Substitutions in a nanobody designed against a beta-propeller protein

The target is a PQQ-binding-like beta-propeller repeat protein from Nonomuraea wenchangensis, possibly a single domain of it.

Target sequence: MDVATGKSRWRSPVEALSSPLTVAGGTVYLGGYSGRLDALDAATGRPRRSFHDRDEAILQQVVAGGMIYLRNRSDYWLYAIDAAGGNLQWRLRTSFLPRSLVVSEGMVYMITRGKVVAVTA

Starting nanobody, numbered sequentially like the target: QVQLVESGGGLVQAGGSLRLSCGASGTSGRIDSFGWYRQASGKQRELVASIDSEGNAEYADSVKGRFTISRDNAKNTVYLQMNSLKPEDTAVYYCKAFIKRNEIEYPYWGQGTQVTVSS

Predicted structure:
């Protein structure tokens, strides 16, 4: 949608989503209940790539510095995925389910059972 | 450099057995978990079996009761015992390991070994 006019620019069919939309570097990222992360061209809405490692609903993805940071509903892992290639670069086991992710200044911050945890990105 | 080297692949008749091995070298890091994956011609790579640092194993439904994963931590080696082999088990089998450095795990893949099950 054009923010100046409110007019539709493009529309694309999507599966049921389980995460908020994320836009970075001209790409729209969509996290689904199936555990699939889809990437669409932000200008055209056409598919670019997908990532699917686990069959758990994606709750959040955050994109920064060429990396996608991702958490799932029932998974005790923080995943770091290369945005260009879609390949898993590393994972970090958490003691509790992550509730929220924020990336700032080379750090990944997350909330786990009443604590804020910071991990170097 | 970390290297994973698979061995034990080959040609076997249906109903036969093979044992795959994968040794990890070139790391001072501890191997947290191993996995065996396979890719049949024209298909996507799929998980066959995995084993964590505590020895807990998981299997794909298609291989349960026929395949057994095990590990030798002293040798940084994982094994896949494949019994009652079927032609549908024909694939390139890949070893995967997560190597832990501090609190982060990094994935590594082997080059693959061919398993062919003939009639």
């Amino acid at each position: 949608m054009d923010v100046a006019t409110g007019k539709s620019r493009w529309r694309s069919p999507v599966e049921a989503l389980s995460s908020p939309l994320t836009v970075a570097g001209g790409t729209v990222y969509l996290g689904g209940y199936s555990g699939r992360l889809d990437a669409l061209d932000a200008a055209t809405g056409r598919p670019r790539r997908s990532f699917h490692d686990r069959d758990e609903a994606i709750l959040q993805q955050v994109v920064a510095g060429g990396m996608i940071y991702l958490r799932n509903r029932s998974d005790y892992w923080l995943y770091a995925i290369d945005a260009a290639g879609g390949n898993l670069q590393w994972r970090l086991r958490t003691s509790f389910l992550p509730r929220s992710l924020v990336v700032s200044e080379g750090m990944v911050y997350m909330i786990t059972r009443g604590k804020v945890v910071a991990v170097t990105a | 450099q970390v290297q994973l080297v698979e061995s034990g692949g080959g040609l076997v008749q249906a109903g036969g057995s093979l044992r795959l091995s994968c040794g990890a070298s070139g790391t001072s890091g501890r191997i947290d978990s191993f996995g065996w994956y396979r890719q049949a011609s024209g298909k996507q790579r799929e998980l066959v079996a995995s084993i964590d640092s505590e020895g807990n194993a998981e299997y794909a439904d298609s291989v349960k009761g026929r395949f057994t994963i095990s590990r030798d931590n002293a040798k940084n080696t994982v094994y896949l015992q494949m019994n009652s082999l079927k032609p549908e088990d024909t694939a390139v089998y890949y070893c995967k390991a997560f190597i832990k450095r501090n609190e982060i795990e990094y994935p590594y893949w082997g080059q693959g070994t061919q398993v062919t099950v003939s009639s």

Every structure and binding outcome here comes from computation, not experiment.

1. F98E replaces a phenylalanine in the binder's CDR3 loop that rests against target L88 and R91. Once it is introduced, the predicted interaction weakens sharply. The variant cannot be placed reliably on the target. Glutamate could in principle pair with R91, but it probably makes a poor substitute for a nonpolar ring beside L88.

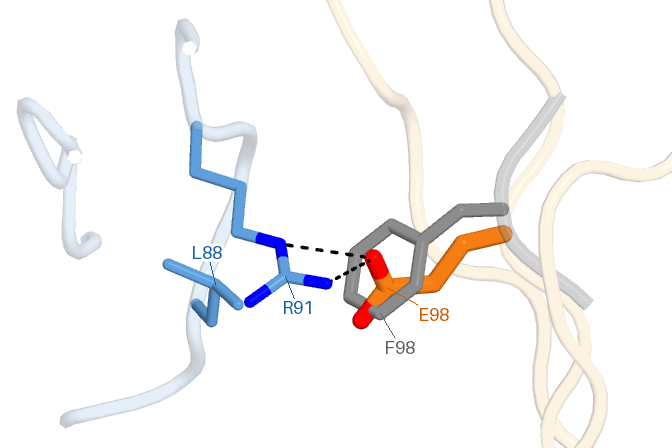
F98E near target L88 and R91, with the old side chain gray, the new one orange and target residues blue. Only one of the repeated predictions is pictured each time, with dashes for its possible hydrogen bonds; the description keeps to bonds found in a majority of the models.

2. F98W changes the same phenylalanine, the partner of target L88 and R91. With this substitution, predicted binding gets better, and the variant becomes the running best. Tryptophan keeps those contacts and also reaches target W90, so its larger ring system likely covers more of this patch.

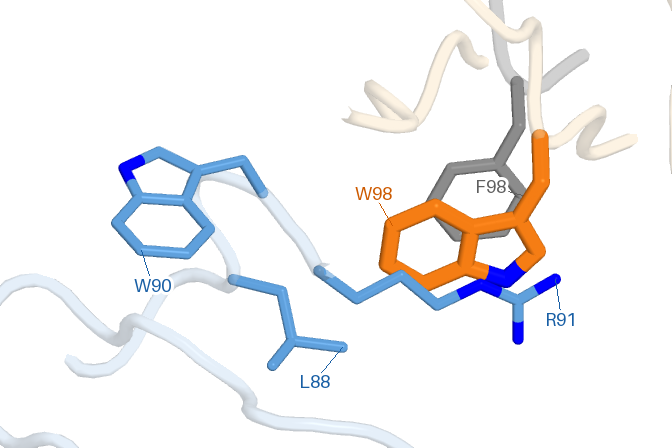
F98W beside target L88, W90 and R91.

3. Y106T replaces a CDR3 tyrosine that lies against target W90. Per the model, binding moves downward relative to the running best. No dependable bound arrangement emerges. Threonine retains a hydroxyl but lacks the ring, suggesting that broad contact with W90 is what matters here.

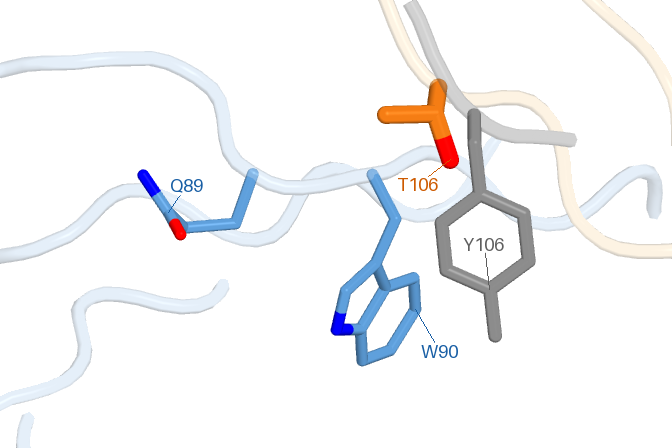
Y106T with target Q89 and W90.

4. I104R changes a CDR3 isoleucine that also touches target W90. Once arginine is in place, the predicted interaction strengthens, and this variant takes over as the running best, carrying W98 with it. R104 still meets W90 and adds a hydrogen bond to the backbone of target T120. Elsewhere, binder Y37 gains a hydrogen bond to target D53, and binder W98 reaches target Y79. Arginine probably suits the site because its long stem can lie against a ring while its tip donates hydrogen bonds.

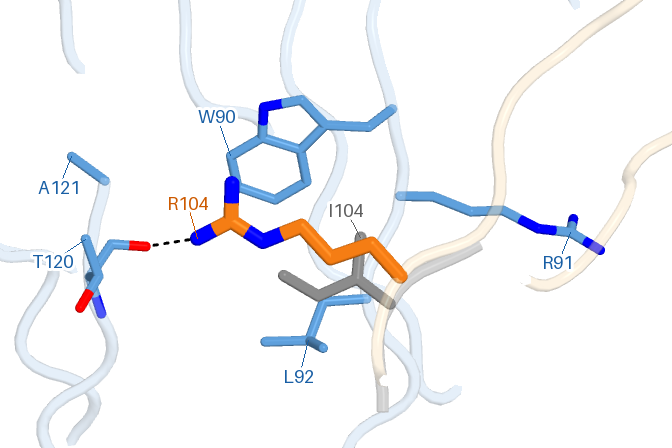
I104R among target W90, R91, L92, T120 and A121.

5. E105L replaces a CDR3 glutamate that contacts target W77 and R91, holding R91 through both a salt bridge and a hydrogen bond between backbones. Here, predicted binding gets much worse. The model finds no convincing way to seat the binder. Leucine could still offer the backbone bond and nonpolar contact, so the missing charge is the likeliest cause.

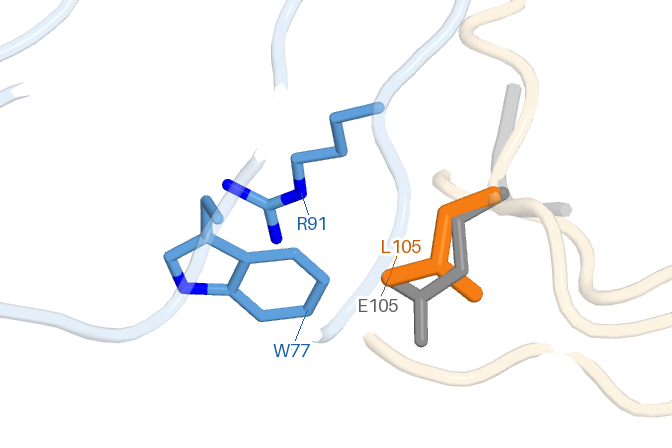
E105L beside target W77 and R91.

6. P107L replaces a CDR3 proline that sits against target L88 and Q89. Modelled binding moves downward from the running best. Leucine keeps contact with L88 and, having the backbone NH that proline lacks, hydrogen-bonds to the Q89 backbone. Binder R104 adds contacts with target L92 and T120, but binder S33, Y37 and Q44 lose hydrogen bonds to target R91, D53 and S50, respectively. The local gains may come at the cost of the wider fit.

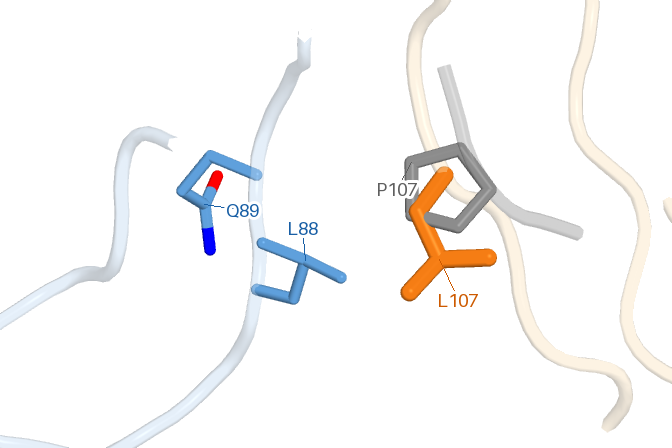
P107L with target L88 and Q89.

7. D52S changes an aspartate in the binder's CDR2 that has no consistent contact with the target. Once it is introduced, the predicted interaction persists essentially unaltered, and the running best keeps D52. Serine finds no stable partner either, which fits a position outside the interface.

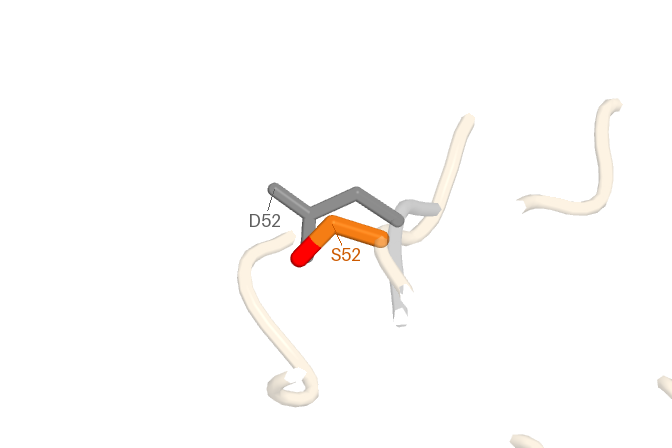
D52S, with no target residue near enough to draw.

8. S33R replaces a CDR1 serine that hydrogen-bonds to target R91. When it comes to this substitution, predicted binding gets worse. The new arginine puts positive charge next to R91, and repulsion is the probable problem. Binder D32 loses its salt bridge to R91, and binder Y37 and Q44 lose their hydrogen bonds, although binder R104 gains another to target T120.

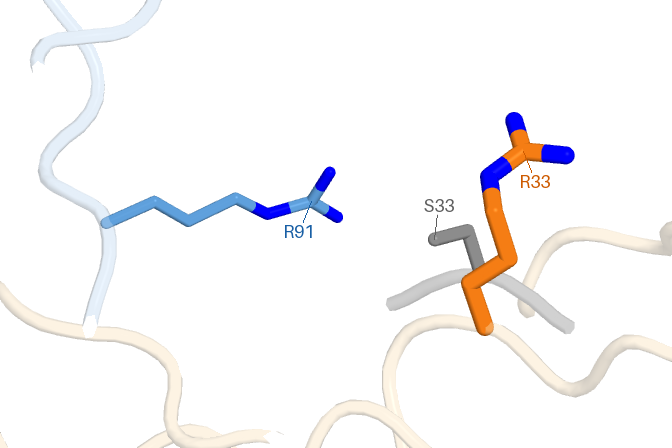
S33R beside target R91.

9. D32E lengthens the CDR1 aspartate that forms a salt bridge with target R91. Per the model, binding moves neither appreciably up nor down, so D32 stays. Glutamate makes no lasting contact with the target. This bridge therefore seems dispensable, perhaps because binder E105 already pairs with R91.

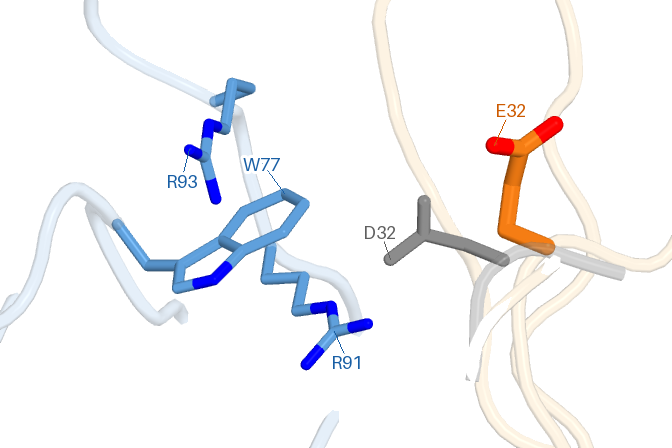
D32E with target W77, R91 and R93.

10. R104G removes the binder side chain that lies on target W90 and bonds to the T120 backbone. Once it is gone, the predicted interaction weakens greatly. The binder's position on the target becomes uncertain. Glycine can supply neither contact and may also loosen CDR3, and this variant cannot separate those effects.

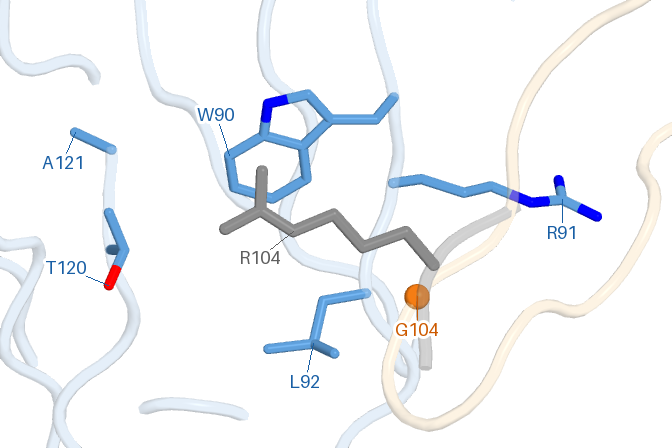
R104G among target W90, R91, L92, T120 and A121.

11. W98M replaces the binder tryptophan that now spans target Y79, L88, W90 and R91. With methionine, predicted binding gets worse. Contact with L88 and R91 survives, but contact with Y79 and W90 does not. Binder Q44 also loses its bond to target S50, while binder R104 gains one to target T120. Being nonpolar appears insufficient here without the breadth of tryptophan.

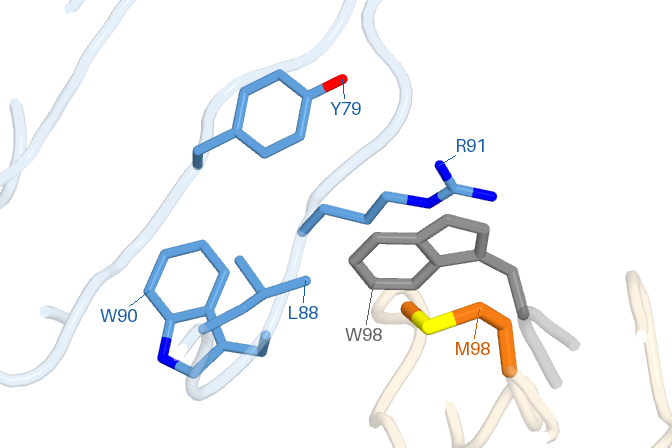
W98M with target Y79, L88, W90 and R91.

12. P107A puts a small side chain in place of the binder proline beside target L88 and Q89. Modelled binding moves downward relative to the running best. Alanine keeps both contacts and adds the backbone bond to Q89, while binder R45 and R104 gain hydrogen bonds to target N87 and T120. The contacts do not explain the decline. One possibility is that proline's ring holds CDR3 in a useful shape.

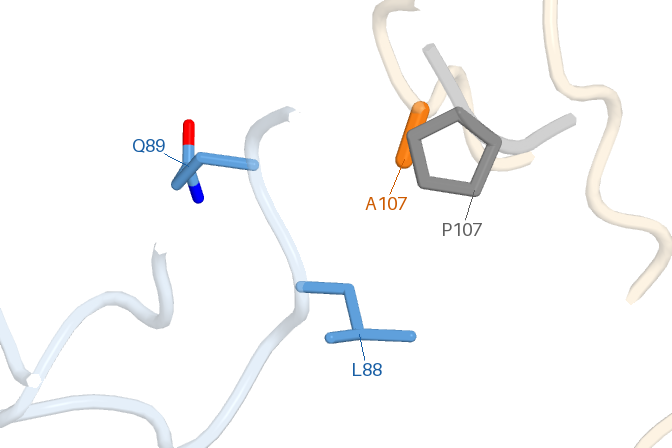
P107A beside target L88 and Q89.

13. P107T brings a hydroxyl to the same proline site, next to target L88 and Q89. Once it is introduced, the predicted interaction weakens. Threonine hydrogen-bonds to the backbones of both residues, and binder R45, E103 and R104 gain contacts with target N87, R93 and L92, respectively. However, binder D32 and S33 let go of target R91, and binder Y37 of target D53. The new bonds apparently cannot make up for losing proline and these contacts.

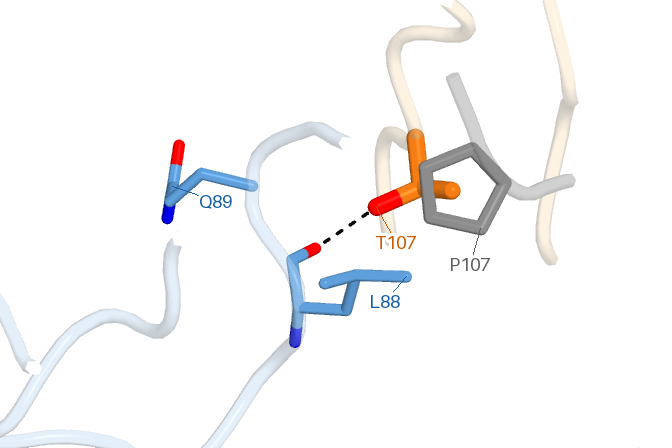
P107T with target L88 and Q89.

14. R104V puts a short, branched residue where the binder's arginine meets target W90 and the T120 backbone. For this variant, predicted binding gets worse. Valine still touches W90 but cannot hydrogen-bond through its side chain. Read alongside isoleucine and glycine, this suggests that contact with W90 provides a foothold and that the polar reach to T120 adds to it.

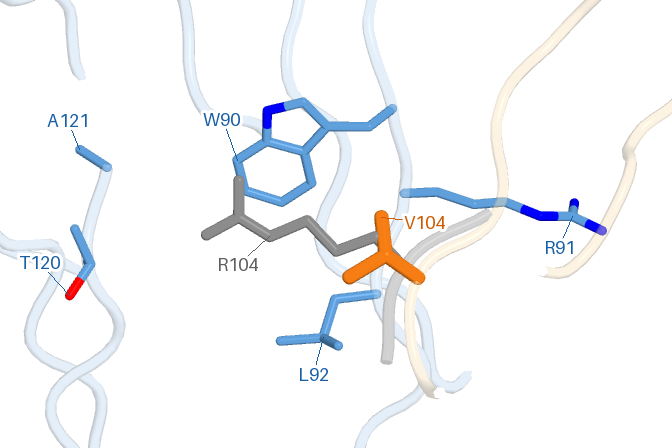
R104V among target W90, R91, L92, T120 and A121.

15. P107V swaps the binder proline against target L88 and Q89 for a nonpolar residue of similar size. Per the model, binding moves steeply downward. Valine keeps both contacts and bonds to the Q89 backbone. Binder R45 and W109 reach target N87, and binder E103 bonds to the backbone of target R93, yet binder D32, S33 and Y37 lose their links as they do with threonine. Matching proline's size seems unable to reproduce its backbone constraint.

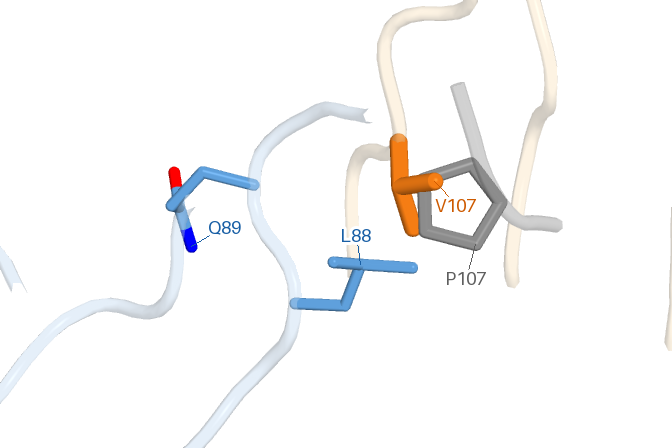
P107V beside target L88 and Q89.

16. P107I places a larger branched residue at the proline that touches target L88 and Q89. Once it is introduced, the predicted interaction weakens severely. Isoleucine makes the same local contacts as valine, but the binder shifts on the target. Binder E103, R104 and W109 pick up target R93, L92 and N87, while the D32, S33 and Y37 links break again. Nonpolar branching close to the backbone may be especially awkward here.

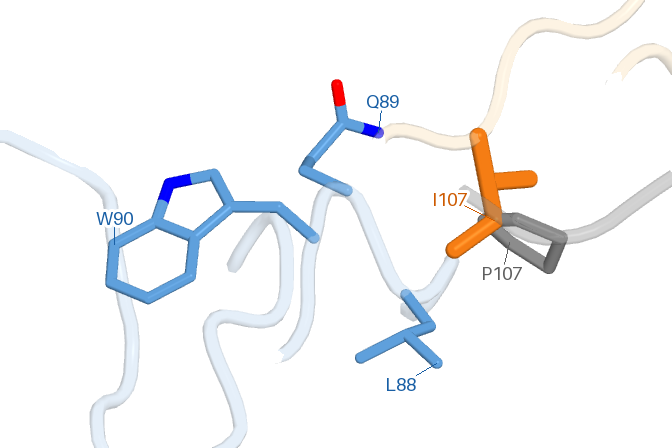
P107I with target L88, Q89 and W90.

17. W98E puts a negative charge in place of the binder tryptophan covering target Y79, L88, W90 and R91. In this case, predicted binding gets far worse. Glutamate does form a salt bridge with R91, but the ring's packing disappears and the binder repositions. Binder D32, S33 and Y37 lose their bonds, though R104 gains contacts with target L92 and T120. As with F98E, charge seems a poor trade for aromatic surface.

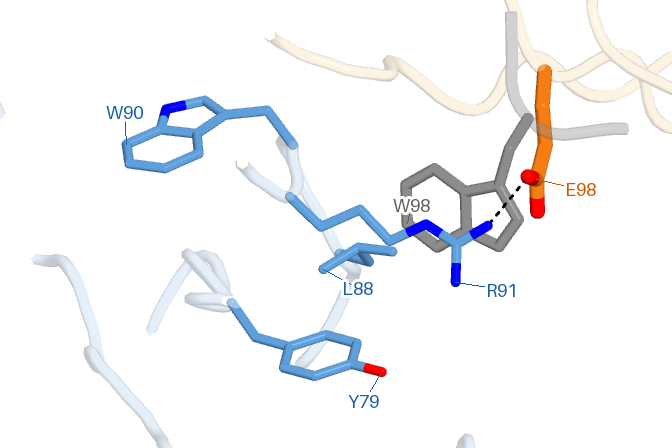
W98E with target Y79, L88, W90 and R91.

18. K96R changes a CDR3 lysine that forms a salt bridge with target D53. Modelled binding moves upward, and the variant becomes the running best, retaining W98 and R104. Arginine makes the same bridge, so the contacts alone do not account for the gain. Its flat guanidinium group may meet the carboxylate with better geometry.

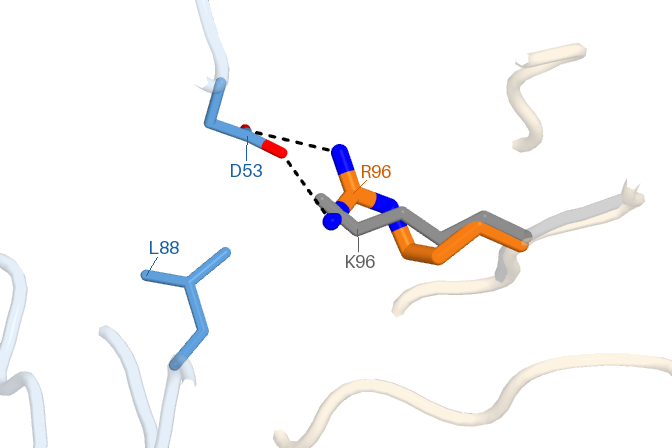
K96R with target D53 and L88.

19. S53N changes a serine in the binder's CDR2 that has no regular partner on the target. Once it is introduced, the predicted interaction remains about the same, and the serine is kept. Asparagine does not settle against the target either, so this position probably contributes little.

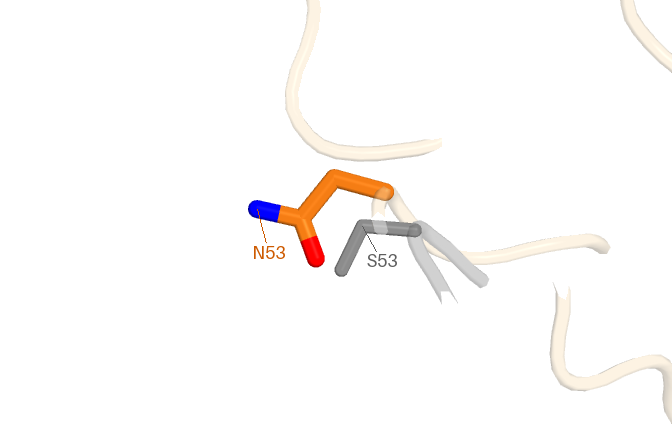
S53N, with no target residue close enough to show.

The best design overall combines F98W, I104R and K96R. Its predicted binding is far better than that of the starting nanobody, although the modelled interface carries only moderate confidence.

Final sequence: QVQLVESGGGLVQAGGSLRLSCGASGTSGRIDSFGWYRQASGKQRELVASIDSEGNAEYADSVKGRFTISRDNAKNTVYLQMNSLKPEDTAVYYCRAWIKRNEREYPYWGQGTQVTVSS

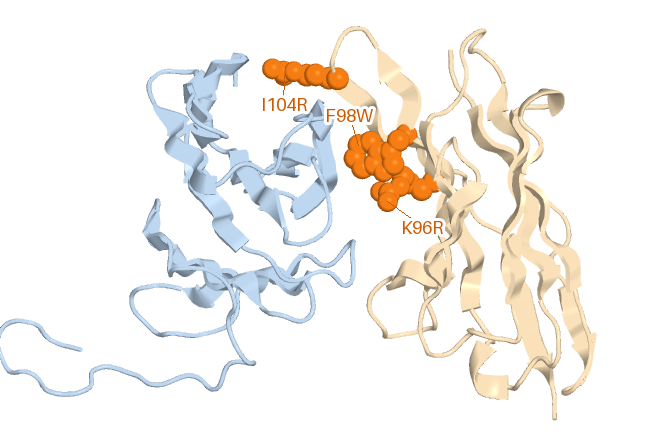
The final complex, with the target pale blue, the binder pale orange and side chains that differ from the start as orange spheres.

The predictions favor a binder whose CDR3 grips the target strand running from L88 to R91. They prefer a broad aromatic, tryptophan, at binder position 98 to cover target Y79, L88, W90 and R91, and tyrosine over threonine at 106 against W90. They also favor glutamate at 105 to pair with target R91, arginine at 104 to lie on W90 and reach the T120 backbone, and arginine at 96 opposite target D53. At 107, proline outperforms every replacement tried, even though each adds a backbone hydrogen bond.

Binder S33, Y37 and Q44 supply supporting hydrogen bonds to target R91, D53 and S50, while the substitutions tried at binder 32, 52 and 53 matter little. Binder E58 sits near the like-charged target E56, a possible liability that remains untested. The predictions argue against positive charge at 33 beside target R91, an acid or a slimmer side chain at 98, small residues at 104 or 106, losing the charge at 105, and giving up the proline at 107.